# Side-chain swaps in a nanobody against a PadR family regulator

The target was a PadR family transcriptional regulator from Bacillota.

Target sequence: MSTSQMLKGILEGCLLAIISEGEIYGYEMSEKLAKYGFTMASEGSIYPLLIRMQKEGLITSVMKESPSGPKRKYYTLTEKGEEVT

Starting nanobody (VHH), numbered sequentially along the chain: QLQLVETGGGLVKPGGSLRLSCVVSGFPLEFFIMAWVRQAPGKELEWVSSILAFYGETYYEDSVKGRFTISTDNAKNTLYLQMSSLKPEDTAVYYCARAWGPDITTVKSYEHWGQGTQVTVSS

Predicted complex (target, then binder):
Amino acid sequence: MSTSQMLKGILEGCLLAIISEGEIYGYEMSEKLAKYGFTMASEGSIYPLLIRMQKEGLITSVMKESPSGPKRKYYTLTEKGEEVT
Amino acid sequence: QLQLVETGGGLVKPGGSLRLSCVVSGFPLEFFIMAWVRQAPGKELEWVSSILAFYGETYYEDSVKGRFTISTDNAKNTLYLQMSSLKPEDTAVYYCARAWGPDITTVKSYEHWGQGTQVTVSS
Repeated sequence: MSTSQMLKGILEGCLLAIISEGEIYGYEMSEKLAKYGFTMASEGSIYPLLIRMQKEGLITSVMKESPSGPKRKYYTLTEKGEEVT
Repeated sequence: QLQLVETGGGLVKPGGSLRLSCVVSGFPLEFFIMAWVRQAPGKELEWVSSILAFYGETYYEDSVKGRFTISTDNAKNTLYLQMSSLKPEDTAVYYCARAWGPDITTVKSYEHWGQGTQVTVSS
């Protein structure tokens, strides 16, 4: 297993755990990952992972009004996503 | 400093081919959604193609599907667009772009800051 593949798995696991805590959008996720030291993931590099996890059926998204701004894409776990967390 | 430098444009006859290159500095393109977008004279910016290099996944606007191929060389931190069967309606300035949002096919999810490269398809 390559270093790249290991990092991918760790980041995917962290994102799933964060999403399991409640409905969340990309900026909030990147802020939480930065607190864990994942600076690469905090600068917009999370979106390939989110797209992949949605394609694999682990998460779903909906456009919603945010508290202080424009509509944002919020993510939640699917039933399948809950099974792997 | 973040830089996107597009090259490879030119004048080509209908049916011809070109390969565009975008040398990226300041971030590893492999971990981002990268794209080509274009702006024809007097038209709005239009999304053309995207790649998730980390996963090897590619996406194409319907009018270029089958004619254009997006790819990367991650070691050179370079994005490519191989264009074939070119048509006059492909005439545009082509920009290399990076996503700041999750929507692959919406041009508004991409930022571009290079000068672009002119592609002109004309008899």

All structures and binding outcomes described here were computed rather than measured.

1. The swap L52Y reduced predicted binding. Leu52, in the binder's CDR2, had rested against Pro48 and Ile51 on a target helix, and with tyrosine the nanobody could not be placed reliably. This nonpolar patch probably suited a compact aliphatic side chain better than a longer ring with a polar tip. The starting design was kept.

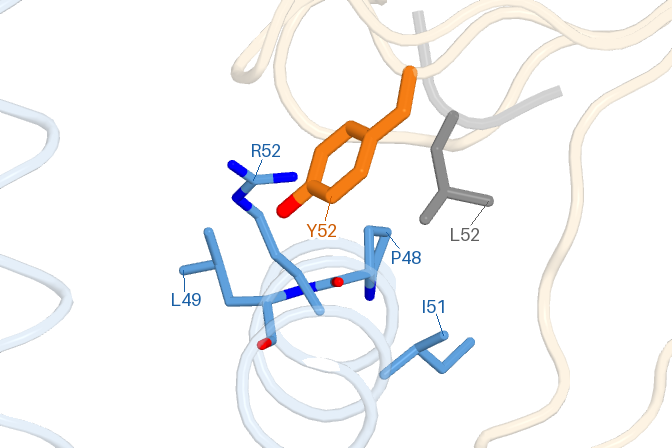
L52Y, with the old side chain in gray, the new one in orange, and target Pro48, Leu49, Ile51 and Arg52 in blue. Here and below, any dashes link polar atoms that lie close in one sampled model; the discussion ignores those that don't recur across predictions.

2. With I104F, in CDR3, computed binding went down. The binder's Ile104 had leaned on target Ile51, whereas the variant gave no dependable model of the complex. Both side chains are hydrophobic, so the size or shape of the ring was the likelier difficulty.

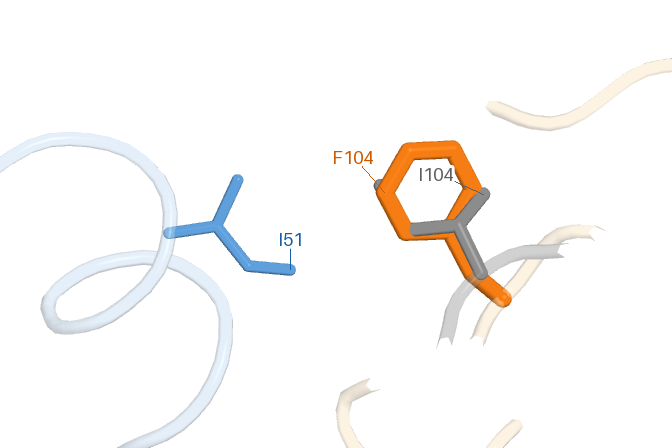
I104F beside target Ile51.

3. The CDR1 pair F32N/I33A was predicted to be deleterious. Binder Phe32 had covered target Gly44 and Ser45, while its neighbor Ile33 had met target Tyr47, Pro48 and Ile51. Both swaps removed nonpolar surface, which may explain why no clear binding mode remained, but their effects could not be separated.

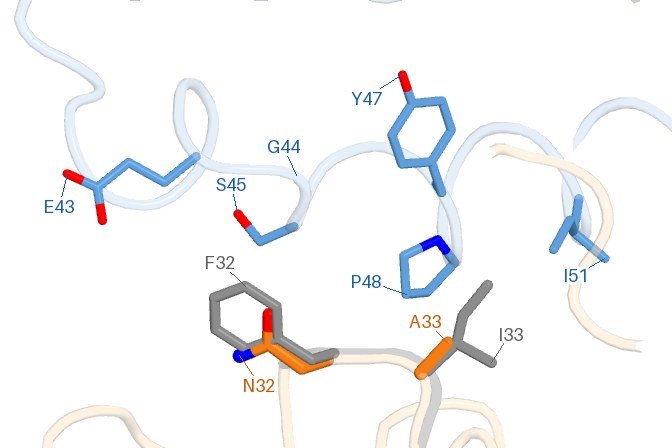
F32N/I33A laid onto the earlier pose, with target Glu43, Gly44, Ser45, Tyr47, Pro48 and Ile51.

4. Predicted binding was reduced by E30K. Glu30, in the binder's CDR1, had only grazed target Ser4, and the variant's placement was uncertain, so the contacts explained little. One possibility was that a positive charge was unwelcome near the target helix bearing Lys8.

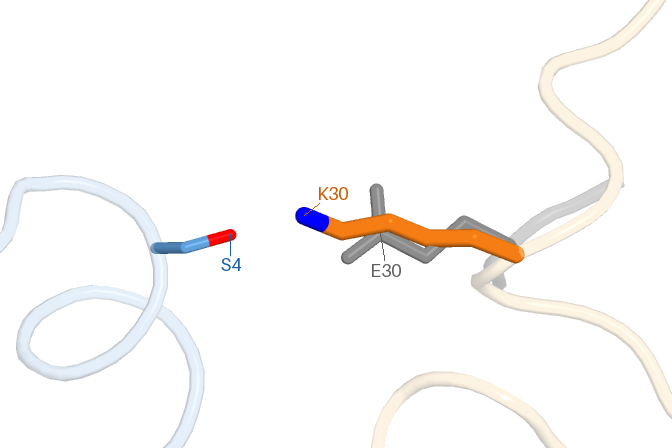
E30K superimposed on the earlier pose, near target Ser4.

5. Computed binding went down with F31L/F32Y. Binder Phe31 had made glancing contact with target Ser4, Ser45 and Pro48, and binder Phe32 had lain over target Gly44 and Ser45. No trustworthy complex emerged, and this trial alone could not show which swap was responsible.

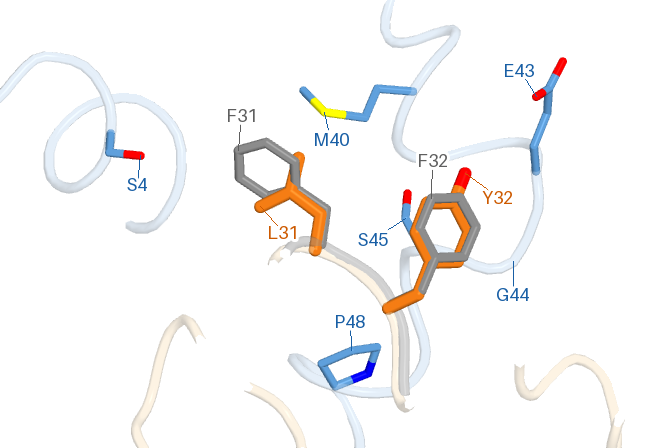
F31L/F32Y laid onto the earlier pose, with target Ser4, Met40, Gly44, Ser45 and Pro48.

6. F54E, in CDR2, was predicted to be deleterious. The binder's Phe54 had sat against target Ser4 and Lys8. Glutamate might in principle have paired with that lysine, but the variant found no convincing fit, suggesting that nonpolar contact mattered more here. The starting design remained the best design so far.

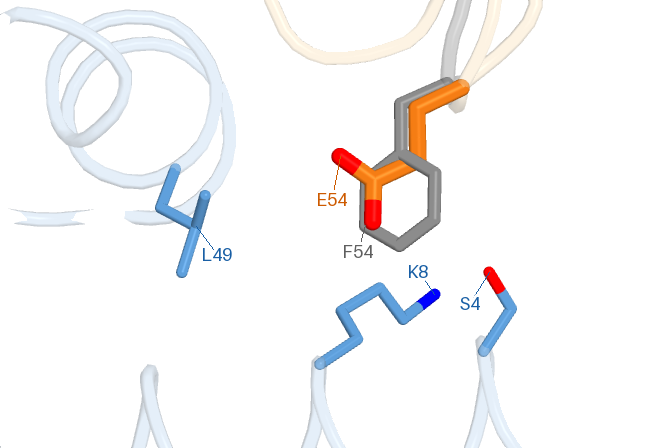
F54E superimposed on the earlier pose, with target Ser4, Lys8 and Leu49.

7. E30L/F54L improved predicted binding. Binder Leu30 brushed target Ser4, much as the glutamate had. Binder Leu54 kept the contact with target Lys8 but exchanged Ser4 for Leu49, and elsewhere the binder's Phe31 settled against target Leu7. Better hydrophobic packing was a plausible cause, although neither swap was tested alone. Both were carried forward in the best design so far.

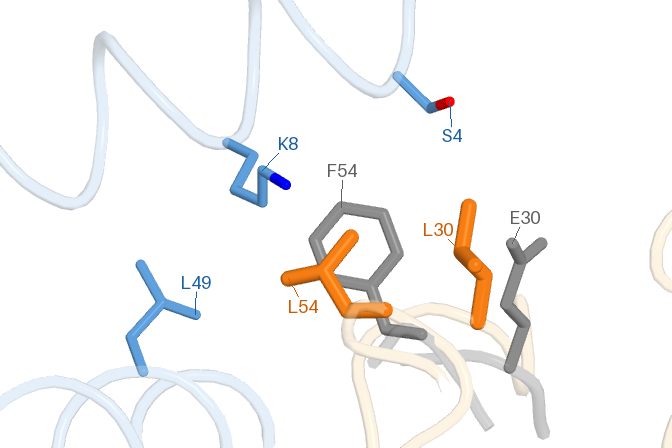
E30L/F54L with target Ser4, Lys8 and Leu49.

8. With F31V, computed binding went down sharply. Binder Phe31 had been resting on target Leu7, and the valine variant could not be positioned with confidence. A short, branched side chain probably could not span the distance that the ring had covered.

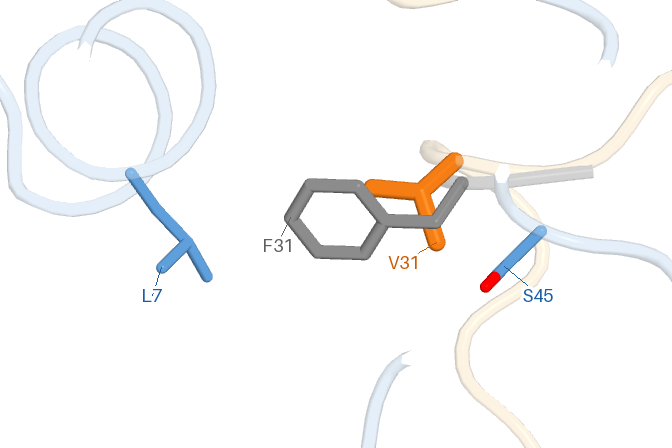
F31V laid onto the earlier pose, with target Leu7 and Ser45.

9. F32Y was predicted to be about neutral. Binder Tyr32 preserved the ring's contacts with target Gly44 and Ser45 and added a hydrogen bond to target Ser42. That bond may only have repaid the cost of taking the hydroxyl out of water. The swap was not carried forward.

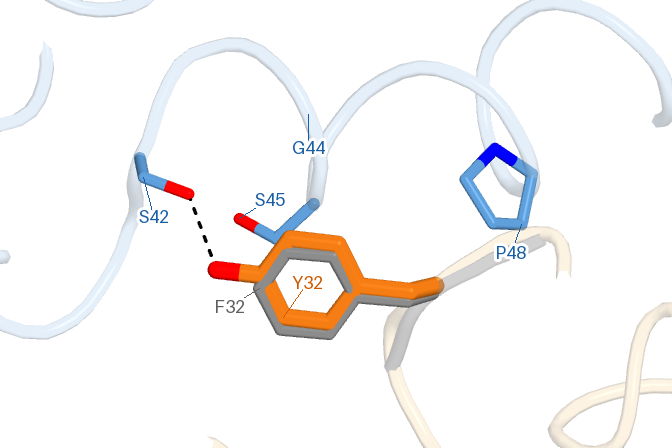
F32Y with target Ser42, Gly44, Ser45 and Pro48.

10. Y55F/I104N greatly reduced predicted binding. Tyr55, in the binder's CDR2, had nestled among target Lys8, Pro48, Leu49 and Arg52 while hydrogen bonding to Glu12, and binder Ile104 had touched target Ile51. One swap removed the bonding hydroxyl, and the other put a polar amide in place of a hydrophobic contact. Either could have accounted for the lack of a credible complex.

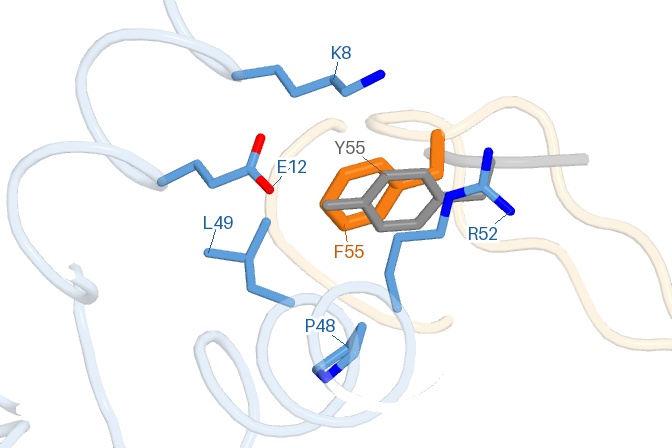
Y55F with target Lys8, Glu12, Pro48, Leu49 and Arg52.

11. E57R/G101F was predicted to be strongly deleterious. Glu57, in the binder's CDR2, had formed salt bridges with target Arg52 and Lys55, while Gly101 in CDR3 had skimmed target Tyr47. The variant had no well-defined binding mode. Arginine would be expected to repel the two basic residues, and phenylalanine might have crowded the loop, but neither effect was isolated.

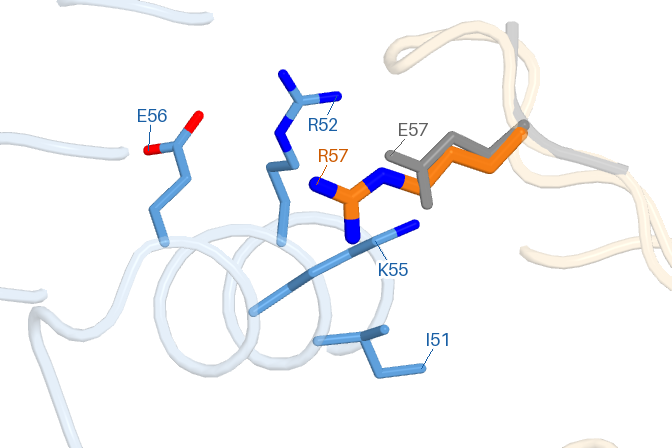
E57R superimposed on the earlier pose, with target Ile51, Arg52, Lys55 and Glu56.

12. Computed binding fell steeply with L30I/F32T. Binder Leu30 had scarcely reached target Ser4, whereas binder Phe32 had covered target Gly44 and Ser45. Loss of the ring seemed the likelier cause, though the swaps came together and left no reliable structure to inspect.

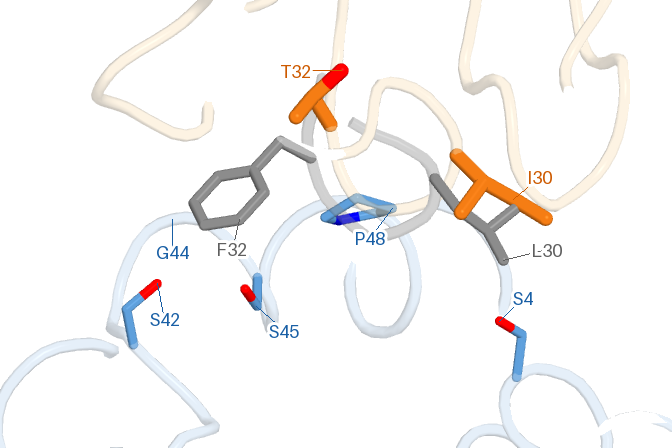
L30I/F32T with target Ser4, Ser42, Gly44, Ser45 and Pro48.

13. F31L/I104P left predicted binding much reduced. The binder's Phe31 and Ile104 had contacted target Leu7 and Ile51, respectively, and the new complex was too uncertain to interpret. Leucine offered less reach, and proline may have distorted the CDR3 backbone.

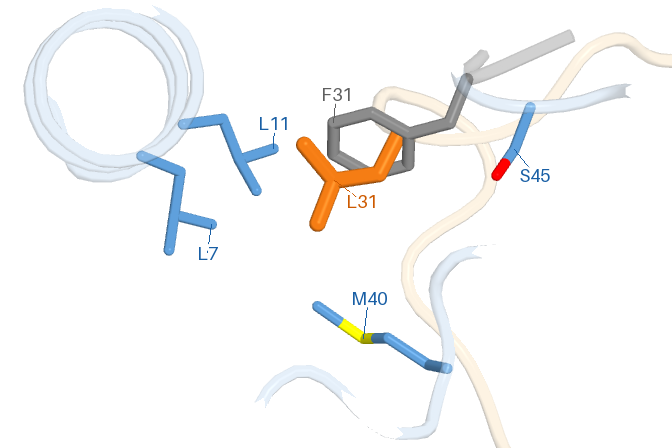
F31L with target Leu7, Leu11, Met40 and Ser45.

14. F31L alone was predicted to be strongly deleterious. Where binder Phe31 had pressed against target Leu7, the leucine only brushed Leu7, Ser45 and Pro48. A salt bridge from binder Asp103 to target Lys73 also disappeared. This swap was thus enough for a large loss without the proline of trial 13. Together with F31V, it suggested that the position needed the size or flat face of a ring as well as hydrophobicity.

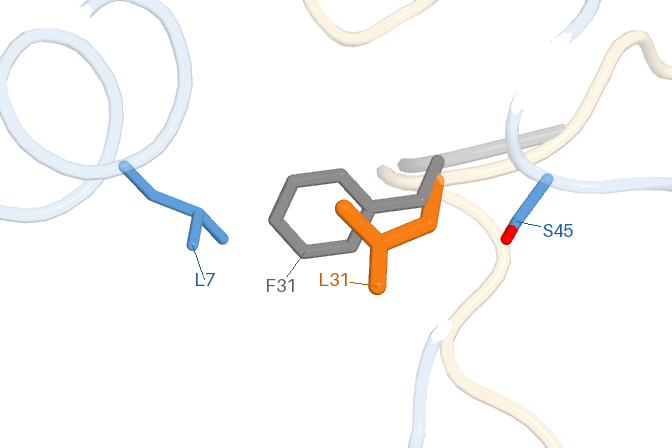
F31L with target Leu7 and Ser45.

15. With A99G, in CDR3, computed binding went up. Binder Ala99 had lightly touched target Gly44, and the glycine made similarly faint contact with target Glu43. The larger changes were nearby: binder Trp100 came to rest on target Tyr47, while the salt bridge from binder Asp103 to target Lys73 was lost. Glycine may have freed the loop to seat the tryptophan, and the salt bridge appeared dispensable. A99G joined E30L/F54L in the best design so far.

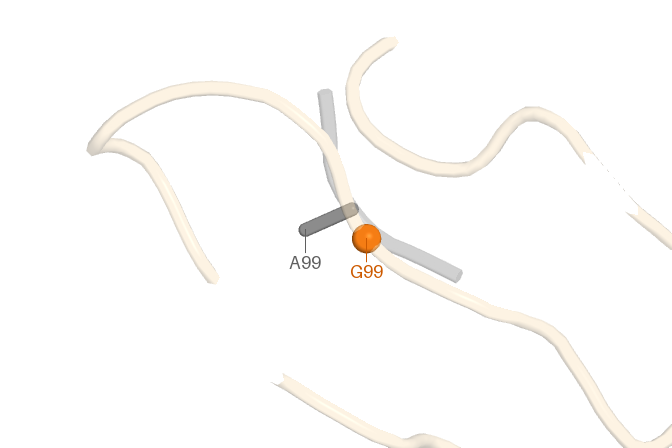
A99G, with no target residue close enough to be drawn.

16. Predicted binding was greatly reduced by L54D. Binder Leu54 had lain against target Lys8 and Leu49, and aspartate gave no dependable fit. As with glutamate in trial 6, an acid did poorly despite the nearby lysine, probably because this site offered mainly hydrocarbon surface, including the lysine's long stem.

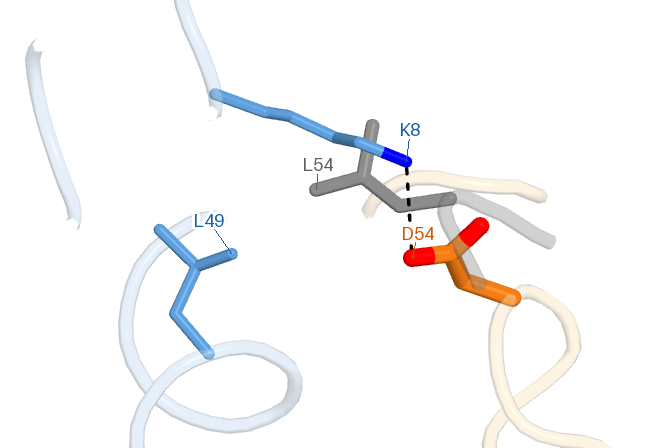
L54D with target Lys8 and Leu49.

17. E111D, in CDR3, was predicted to be beneficial. Neither glutamate nor aspartate at this binder position made a persistent contact with the target, so direct contacts did not explain the gain. The shorter side chain may have influenced the shape of the loop. The swap was added to the best design so far.

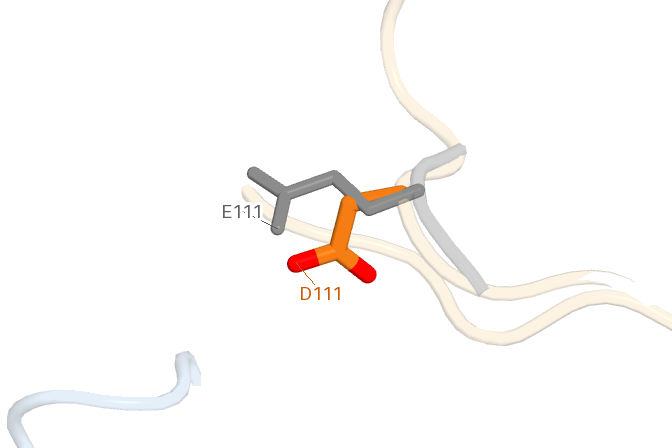
E111D, with no target residue near enough to be shown.

18. W100L sent computed binding far down. In the best design so far, binder Trp100 had spread across target Glu43, Gly44 and Tyr47. With leucine, no convincing complex was obtained, presumably because it could not replace the broad face of the indole ring.

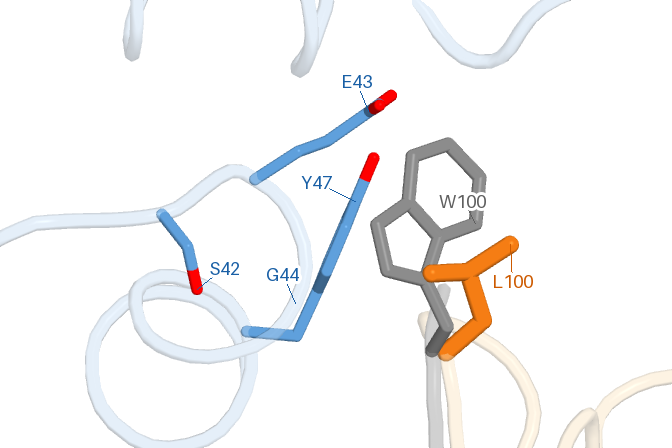
W100L with target Ser42, Glu43, Gly44 and Tyr47.

19. F32H/G101W was predicted to be highly deleterious. Binder Phe32 had by then been contacting target Met40, Glu43, Gly44 and Ser45, while binder Gly101 had just reached target Tyr47. The variant's placement was unresolved. Histidine may have been too polar, or tryptophan too bulky for a glycine site, and the trial could not distinguish these explanations.

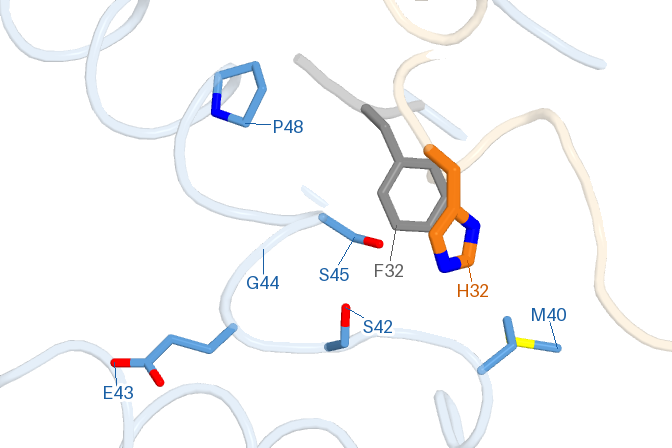
F32H with target Met40, Ser42, Glu43, Gly44, Ser45 and Pro48.

The best design overall was that of trial 17, carrying E30L/F54L/A99G/E111D. Its predicted binding was greatly improved over the start, and its interface was modelled with moderate confidence.

Final sequence: QLQLVETGGGLVKPGGSLRLSCVVSGFPLLFFIMAWVRQAPGKELEWVSSILALYGETYYEDSVKGRFTISTDNAKNTLYLQMSSLKPEDTAVYYCARGWGPDITTVKSYDHWGQGTQVTVSS

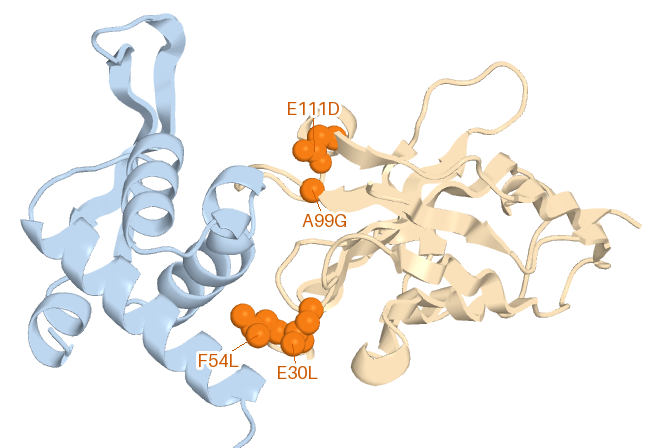
The whole final complex, with the target in pale blue, the binder in pale orange and side chains that differ from the start as orange spheres.

Against this target, the predictions favored aromatic rings at binder positions 31, 32 and 100. Phe31 lay against target Leu7 and Met40, with binder Pro28 also meeting Met40. Phe32 covered target Met40 and the stretch from Glu43 to Ser45, and tyrosine did about as well when tried alone. Trp100 lay over target Glu43, Gly44 and Tyr47.

Around these rings, the predictions favored moderately sized nonpolar side chains: binder Ile33 and Leu52 against target Pro48 and Ile51, binder Leu54 against target Lys8 and Leu49, and binder Pro102 against target Tyr47 and Lys73. Polar contacts completed the modelled interface. Binder Tyr55 hydrogen bonded to target Glu12, binder Glu57 paired with target Arg52 and Lys55, and binder Arg98 paired with target Glu43, although none of these three was tested singly. Glycine at binder position 99 and aspartate at 111 were also favored, apparently for indirect reasons.

The predictions argued against smaller aliphatic residues at binder positions 31 and 100, acids at 54, lysine at 30, and the aromatic rings tried at 52 and 104. On the weaker evidence of paired swaps, they also discouraged removing the ring at 32 or the hydroxyl at 55, reversing the charge at 57, and adding bulk at 101.